# Design review: a minibinder for a BLUF domain-containing protein

Target, a BLUF domain-containing protein from Alphaproteobacteria: MTVHHLVYVSQAAPGMSDATIAEIVEASRAYNAAHGITGVLLFVPGRDGHVGSFMQLLEGESGEVKSLTEMILADPRHHTKVVLTQGQRERRCFPDWSMALKTAAPEEIADHPILANLANKEFMDKVACGPEANTVLPLLMDFWDAEPLD

Starting binder: NEEEEELKKLEEELEKELEELEKLLEKYVEKKELKIKVKEDYIVLDALSPIAEAAIAAFIMAFENYGADASDKEYEIYQEFIKRLIEILKKFAQ

This is the structural model for those sequences.
């Protein structure tokens, strides 16, 4: 039986606090455990006056993941929402986590090699024209400090 | 004036990046290697090839996270350009 995975990105609404993040994670863990969903949430806090961002991986039965995704992406506490990738896999990336949370400093994201190269036109042309570009999921796993899957 | 020159240079660079994104989207959508779906509150990328998936997702990841360490004036420019990114994606939606 295959596992549906989905990754989205978004920007947090202004005023997102550590307390609000904690409440979101707590609610997610309860919901996910009850619905056979696992995943990881990356939060990058913004500086004072700047919004932060989210990137989340969800895994589980296809109908359950799609239903949860609709609920999450209708939530007004974030905006500018894009589902980057989804599909089927034989195994979960995070089978032991109803929802892991990682918080990254802005410097960690700003210095990440993939972001530094995206302003480079020649690099983007090479990625777009490469014969076997990496699938997005392995590139995204690095943001959560996950071990490469075998 | 020096600050204004730096901000104008940033705007020019981001404009070029959006132009390149638009070219990539046109290429992959015309080839039917990418579909873009607009929902009420979000956008879905449905890539049919690993190349299209990697190129577009990396581009969006960069734009969503631009400005994390930016000055206040640079941040406002990034926020304006992310809005334009979304409008470009909607332009290529079915």
């Amino acid at each position: 039986m295959t596992v549906h995975h989905l990754v989205y990105v978004s920007q947090a609404a202004p005023g997102m606090s550590d307390a609000t993040i904690a409440e979101i994670v707590e609610a997610s863990r309860a919901y996910n455990a009850a619905h056979g969903i696992t995943g990881v949430l990356l939060f990058v806090p913004g500086r004072d006056g700047h919004v932060g961002s989210f990137m989340q991986l969800l895994e589980g039965e296809s109908g359950e993941v799609k239903s949860l995704t609709e609920m999450i992406l209708a939530d007004p506490r974030h905006h500018t929402k894009v589902v980057l990738t989804q599909g089927q896999r034989e195994r979960r990336c995070f089978p032991d986590w109803s929802m892991a949370l990682k918080t990254a400093a802005p410097e960690e994201i700003a210095d990440h090699p993939i972001l530094a190269n995206l302003a480079n036109k020649e690099f983007m042309d090479k990625v777009a024209c490469g014969p076997e570009a990496n699938t997005v999921l392995p590139l995204l796993m690095d943001f959560w400090d996950a071990e490469p899957l075998d | 004036n020096e600050e204004e020159e730096e901000l104008k240079k940033l705007e020019e660079e981001l404009e070029k990046e959006l132009e390149e994104l638009e070219k990539l989207l046109e290429k992959y959508v015309e080839k039917k290697e990418l579909k873009i779906k607009v929902k009420e509150d979000y956008i879905v990328l449905d890539a049919l090839s690993p190349i299209a998936e990697a190129a577009i997702a990396a581009f969006i990841m960069a734009f969503e996270n631009y400005g994390a360490d930016a000055s206040d004036k640079e941040y406002e420019i990034y926020q304006e350009f992310i809005k334009r990114l979304i409008e470009i994606l909607k332009k290529f939606a079915q």

All structures and outcomes here are predicted by a model, and none comes from a binding experiment.

## 1. D72K

This mutant is inferior to the starting binder by the score. Asp72, in the binder's third helix, hydrogen-bonds to target His50. Lysine gives up that bond and only grazes target Asp48, so the charge reversal appears to cost a polar contact without supplying another.

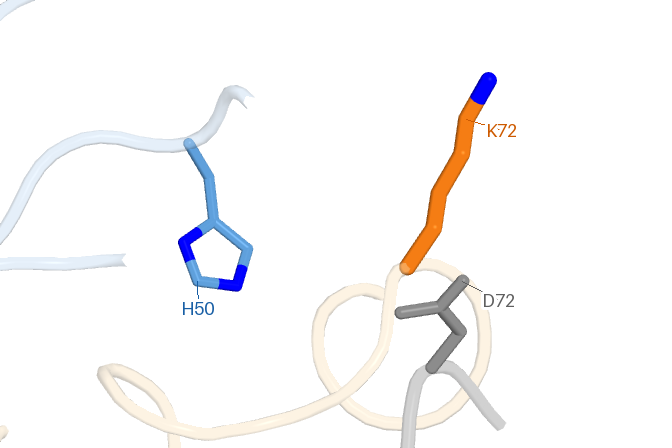
D72K beside target His50, with the old side chain gray, the new one orange and target residues blue. Only one of the repeated predictions is pictured each time, with dashes for its possible hydrogen bonds; the description keeps to bonds found in a majority of the models.

## 2. A68N

The calculation favors A68N, which becomes the current lead. Ala68, in the binder's second helix, rests against target Pro106. Asparagine keeps that contact, reaches target Val44 and Gly52, hydrogen-bonds to Ser53 and pairs backbones with Arg47. A small amide seems to fill spare room while satisfying a polar neighbor, outweighing binder Tyr75's lost bond to the target Val51 backbone.

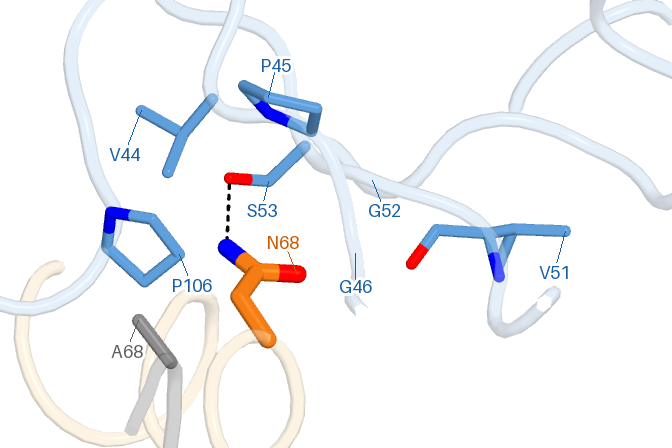
A68N among target Val44, Gly52, Ser53 and Pro106.

## 3. D41E

D41E is disfavored relative to the current lead. In a binder loop, Asp41 lies against target Ala74, whereas the longer glutamate forms a salt bridge with target Lys81. An exposed ion pair may be worth less than the close fit it replaces.

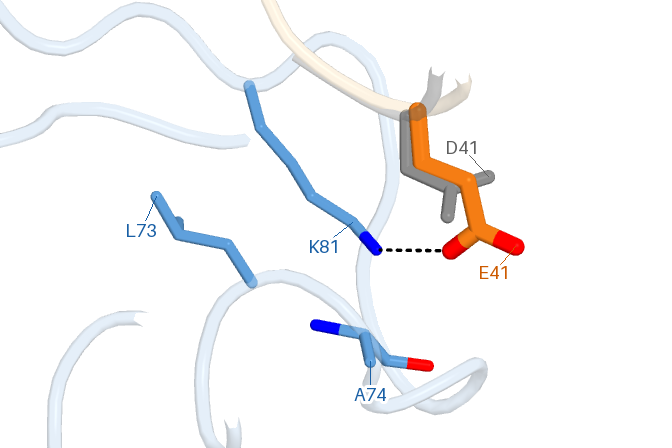
D41E with target Leu73, Ala74 and Lys81.

## 4. D41F/L45T

By the score, this mutant is far inferior, and the model cannot place it reliably. In the current lead, binder Asp41 touches target Ala74, while Leu45, on the second strand, covers target Val82 and Leu84 and bonds to the Val83 backbone. Threonine offers less hydrophobic surface and phenylalanine adds bulk, but either swap could be responsible.

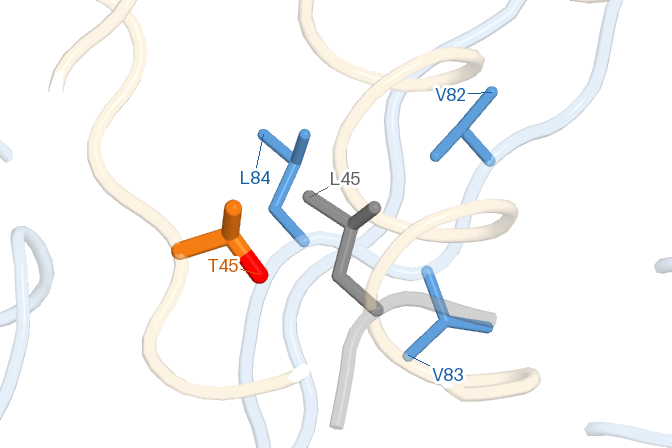
L45T laid onto the earlier design's pose, near target Val82, Val83 and Leu84.

## 5. I43F/A54R

The calculation strongly disfavors I43F/A54R and yields no dependable binding mode. Binder Ile43 pairs its backbone with target Lys81 and Val83 and leans on Val82; Ala54, in the second helix, just brushes target Met124 and Val136. The ring might disturb strand pairing, or arginine might suit those nonpolar neighbors poorly.

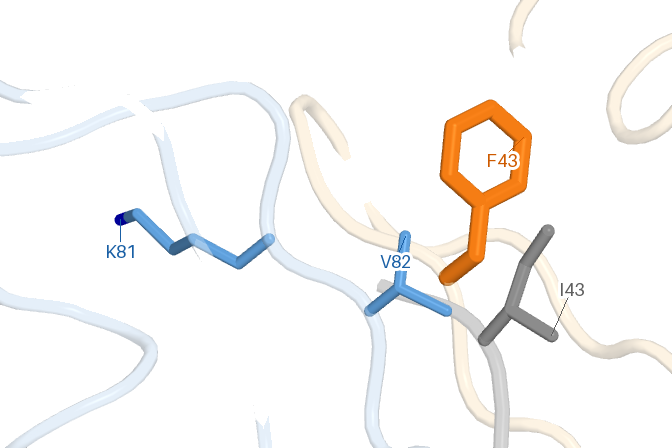
I43F beside target Lys81 and Val82.

## 6. A54I/N65H

The score is essentially unchanged, so the current lead stays. Ile54 gains packing against target Ile114, but His65 finds no stable partner where Asn65 bonded to target Ser53. The binder shifts, its Ile60 and Met61 moving from target Leu84 to Val9. Gains and losses may cancel.

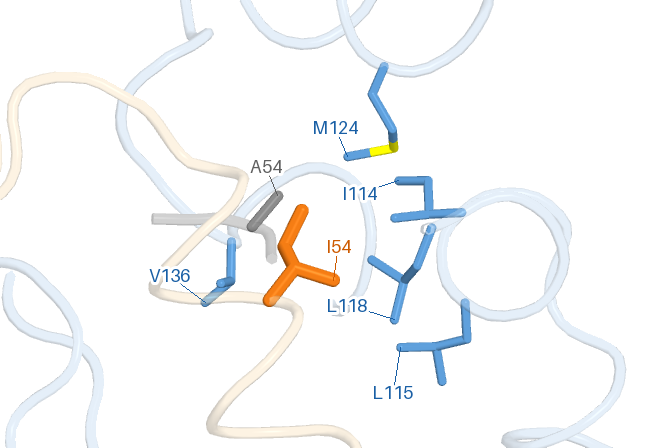
A54I with target Ile114, Leu115, Leu118, Met124 and Val136, the old binder laid onto the new pose.

## 7. D69L

D69L is heavily disfavored by the calculation. Asp69, ending the binder's second helix, holds target Arg47 through a salt bridge and a backbone hydrogen bond. Leucine loses both, touching only target Pro106 and Glu107, and binder Met61 leaves target Leu84. In this background, nonpolar packing seems a poor substitute for the hold on Arg47.

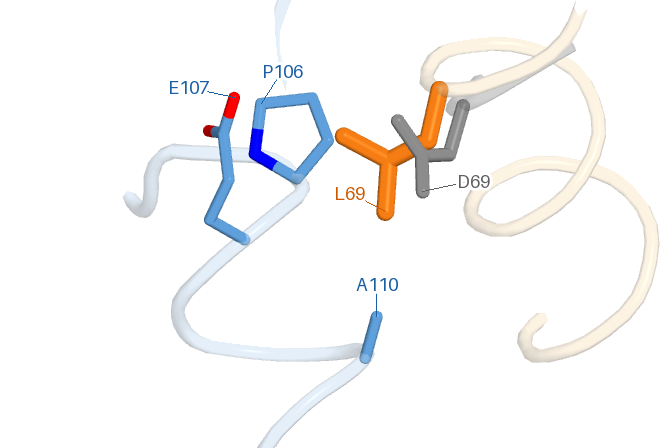
D69L near target Pro106, Glu107 and Ala110, the old binder laid onto the new pose.

## 8. A70G/I82N

Superior by the score, this mutant becomes the current lead. Binder loop position 70 barely reaches target Arg47 and His50 with either residue. In the third helix, Asn82 keeps isoleucine's contact with target Thr80 and adds a hydrogen bond to Gln11, while binder Asn65 loses its bond to target Ser53. The new bond is a plausible benefit, but glycine's flexibility could also contribute.

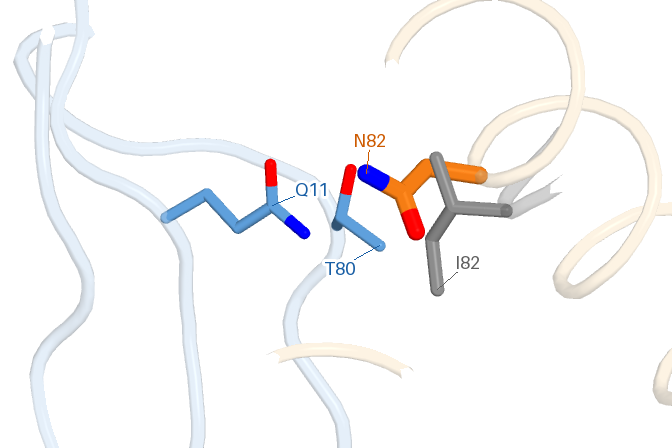
I82N with target Gln11 and Thr80.

## 9. D41N/D69L

The calculation shows no clear preference, and neither swap is kept. Asn41 touches target Ala74 as aspartate did. Leu69 gives up the salt bridge to target Arg47, but this time makes a backbone hydrogen bond to it while contacting Pro106 and Glu107. That bond may explain the milder result than in mutant 7, although both the background and position 41 differ.

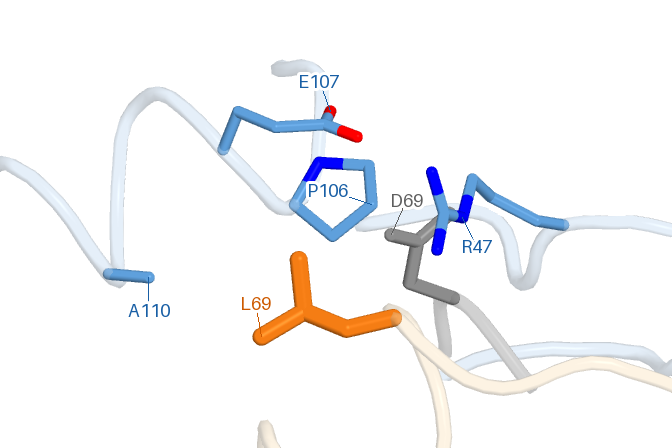
D69L with target Arg47, Pro106, Glu107 and Ala110.

## 10. N82E

N82E is far inferior to the current lead by the score. Glutamate still bonds to target Gln11 and touches Thr80, so local contacts do not explain the drop. Elsewhere, binder Ile43 loses target Val82, and binder Asn68 loses target Val44 and Gly52. The added length or charge may unsettle the wider fit.

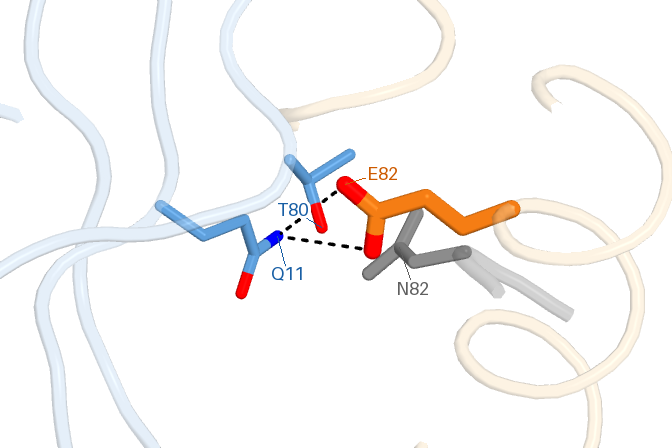
N82E beside target Gln11 and Thr80.

## 11. E64F/N82E

This pair is disfavored by the calculation. In the second helix, Phe64 retains Glu64's contacts with target Val9, Thr80 and Gln11, adding packing on Ser10 and Gln11 and a backbone bond to Ser53. Glu82 keeps asparagine's partners, but binder Ile43 and Ile60 lose target Val82. The penalty is smaller than for N82E alone, suggesting that the ring partly compensates.

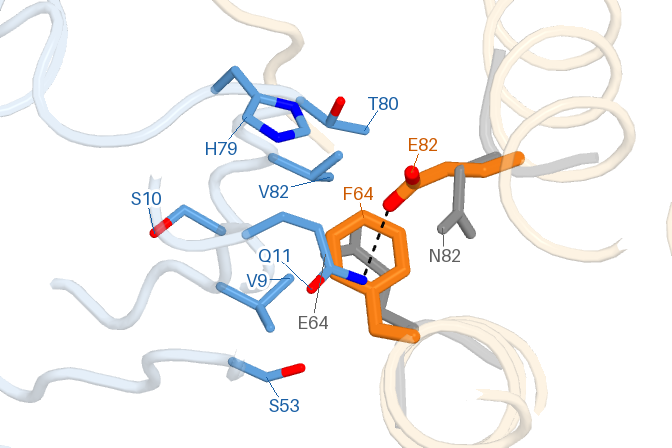
E64F/N82E among target Val9, Ser10, Gln11, Ser53, Thr80 and Val82.

## 12. D72K

On the current lead, D72K is markedly inferior by the score. Binder Asp72 now sits near the like-charged target Asp48, so lysine might seem a natural fit. Yet it scarcely touches Asp48 and again forfeits the hydrogen bond to target His50, which apparently matters more than relieving the repulsion.

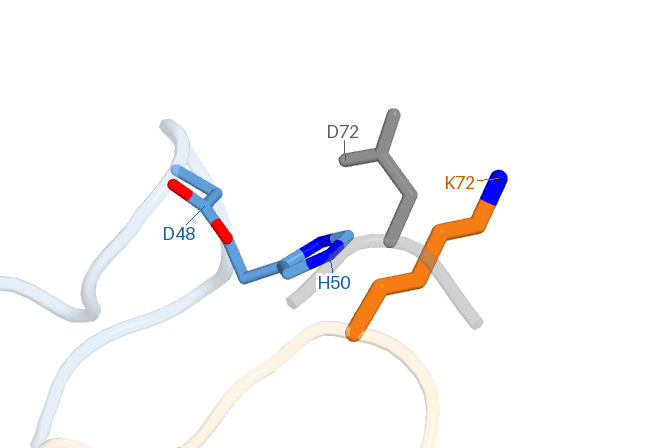
D72K with target Asp48 and His50.

## 13. N65F

The calculation disfavors N65F. In the current lead, binder Asn65 bonds to the target Pro106 backbone and touches Ile109. Phenylalanine drops the bond and packs against Ile109 and Leu115. The binder shifts, breaking its Glu53 bond to target Thr85 and its Met61 contact with target Met55, so accommodating the ring probably costs more than it returns.

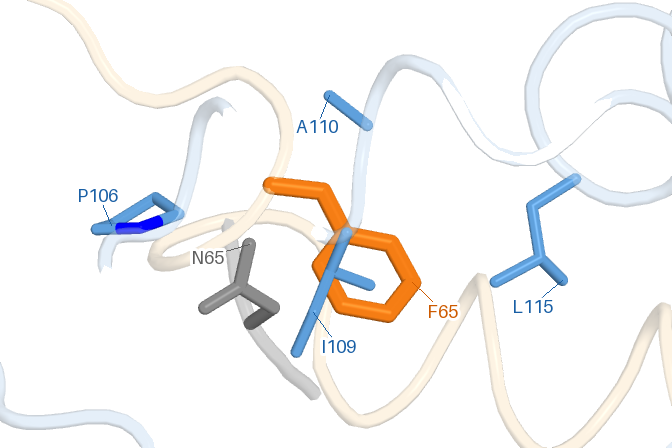
N65F with target Pro106, Ile109, Ala110 and Leu115, the old binder laid onto the new pose.

## 14. N82A

The score marks N82A as far inferior. Alanine cannot reproduce asparagine's hydrogen bond to target Gln11 and hardly reaches Thr80. Binder Glu64 also loses its backbone bond to Gln11. Together with the glutamate result, this suggests that position 82 needs enough reach, without extra length or charge.

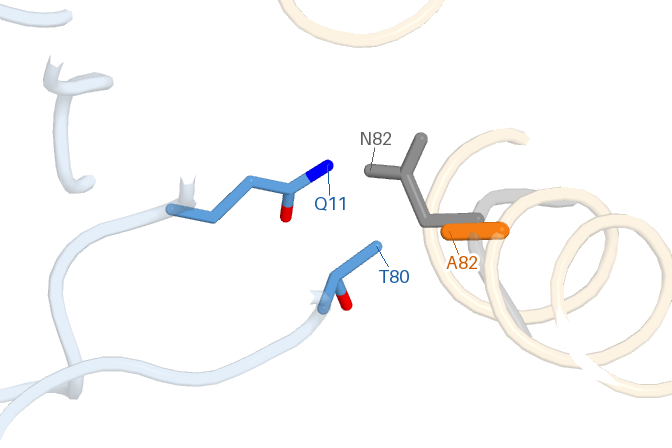
N82A beside target Gln11 and Thr80.

## 15. P50E/M61D

This mutant is strongly disfavored by the calculation. Both swaps lie in the binder's second helix. Pro50 rests on target Ala133, whereas Glu50 approaches the like-charged target Glu122. Met61 nestles among target Met55, Leu84, Leu115 and Leu139; Asp61 keeps only Met55, and the binder shifts. Charge in a hydrophobic pocket and repulsion are both plausible causes.

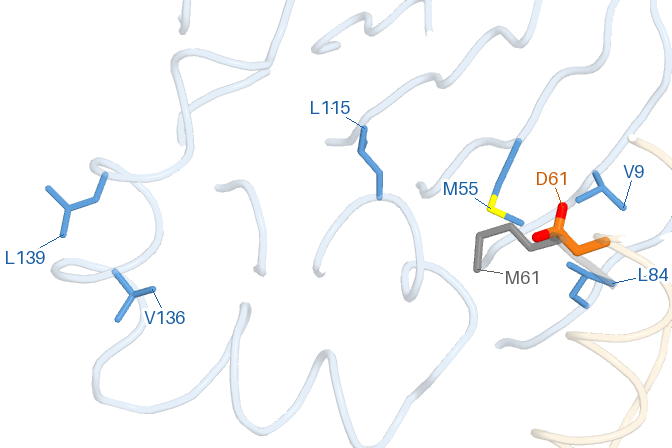
M61D among target Val9, Met55, Leu84, Leu115, Val136 and Leu139.

## 16. D69L/N82E

D69L/N82E is inferior by a wide margin in the score. Leu69 touches target Arg47 and Pro106 but lacks aspartate's salt bridge, and Glu82 keeps target Thr80 while losing the bond to Gln11. Binder Ile43 again leaves target Val82. N82E alone carries a large penalty, so leucine's share is unclear.

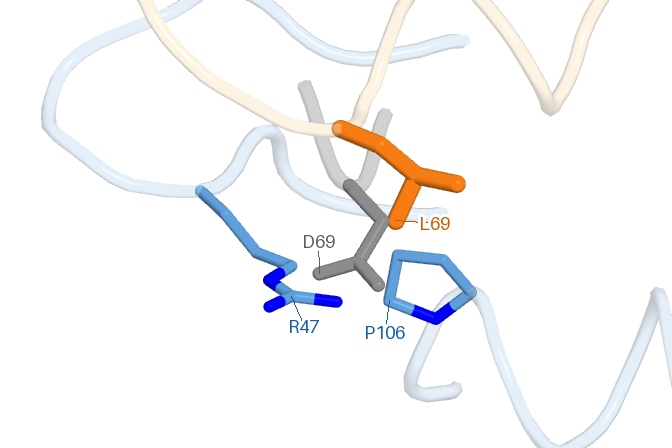
D69L with target Arg47 and Pro106.

## What this target wants from a binder

The best design overall is mutant 8, carrying A68N/A70G/I82N. It is superior to the starting binder by the score, and its interface is predicted with confidence.

Final binder: NEEEEELKKLEEELEKELEELEKLLEKYVEKKELKIKVKEDYIVLDALSPIAEAAIAAFIMAFENYGNDGSDKEYEIYQEFNKRLIEILKKFAQ

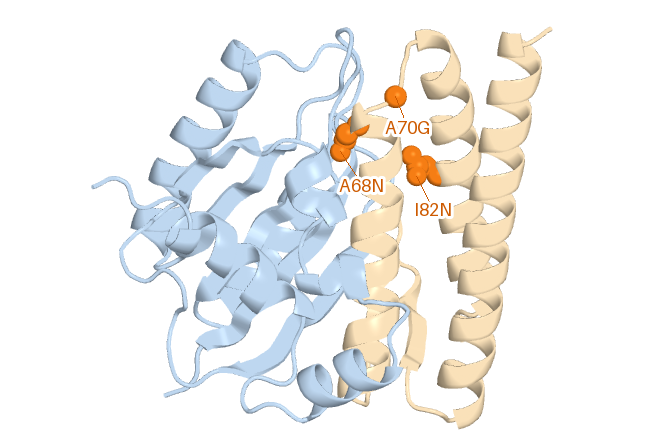
The final complex, target pale blue and binder pale orange, with side chains that differ from the start as orange spheres.

The predictions favor a binder strand paired with target Lys81 and Val83, with hydrophobic Ile43 and Leu45 covering target Val82 and Leu84. Binder Ile60 joins that patch, and Met61 fills the pocket formed by target Met55, Leu84, Leu115 and Leu139. The swaps at 43, 45 and 61 all came in pairs, so their individual requirements remain inferred.

Around this core, the predictions favor compact polar side chains: Asn68 for target Ser53, Asn82 for target Gln11, Asn65 for the target Pro106 backbone and Asp72 for target His50. Asp69 opposite target Arg47 is the safer choice, though leucine is tolerated in one combination.

Swaps to avoid, by the calculation, are lysine at binder position 72, glutamate or alanine at 82, glutamate at 41 and phenylalanine at 65, and probably any charge at 61. A new salt bridge or extra packing is not enough when it displaces contacts that already fit.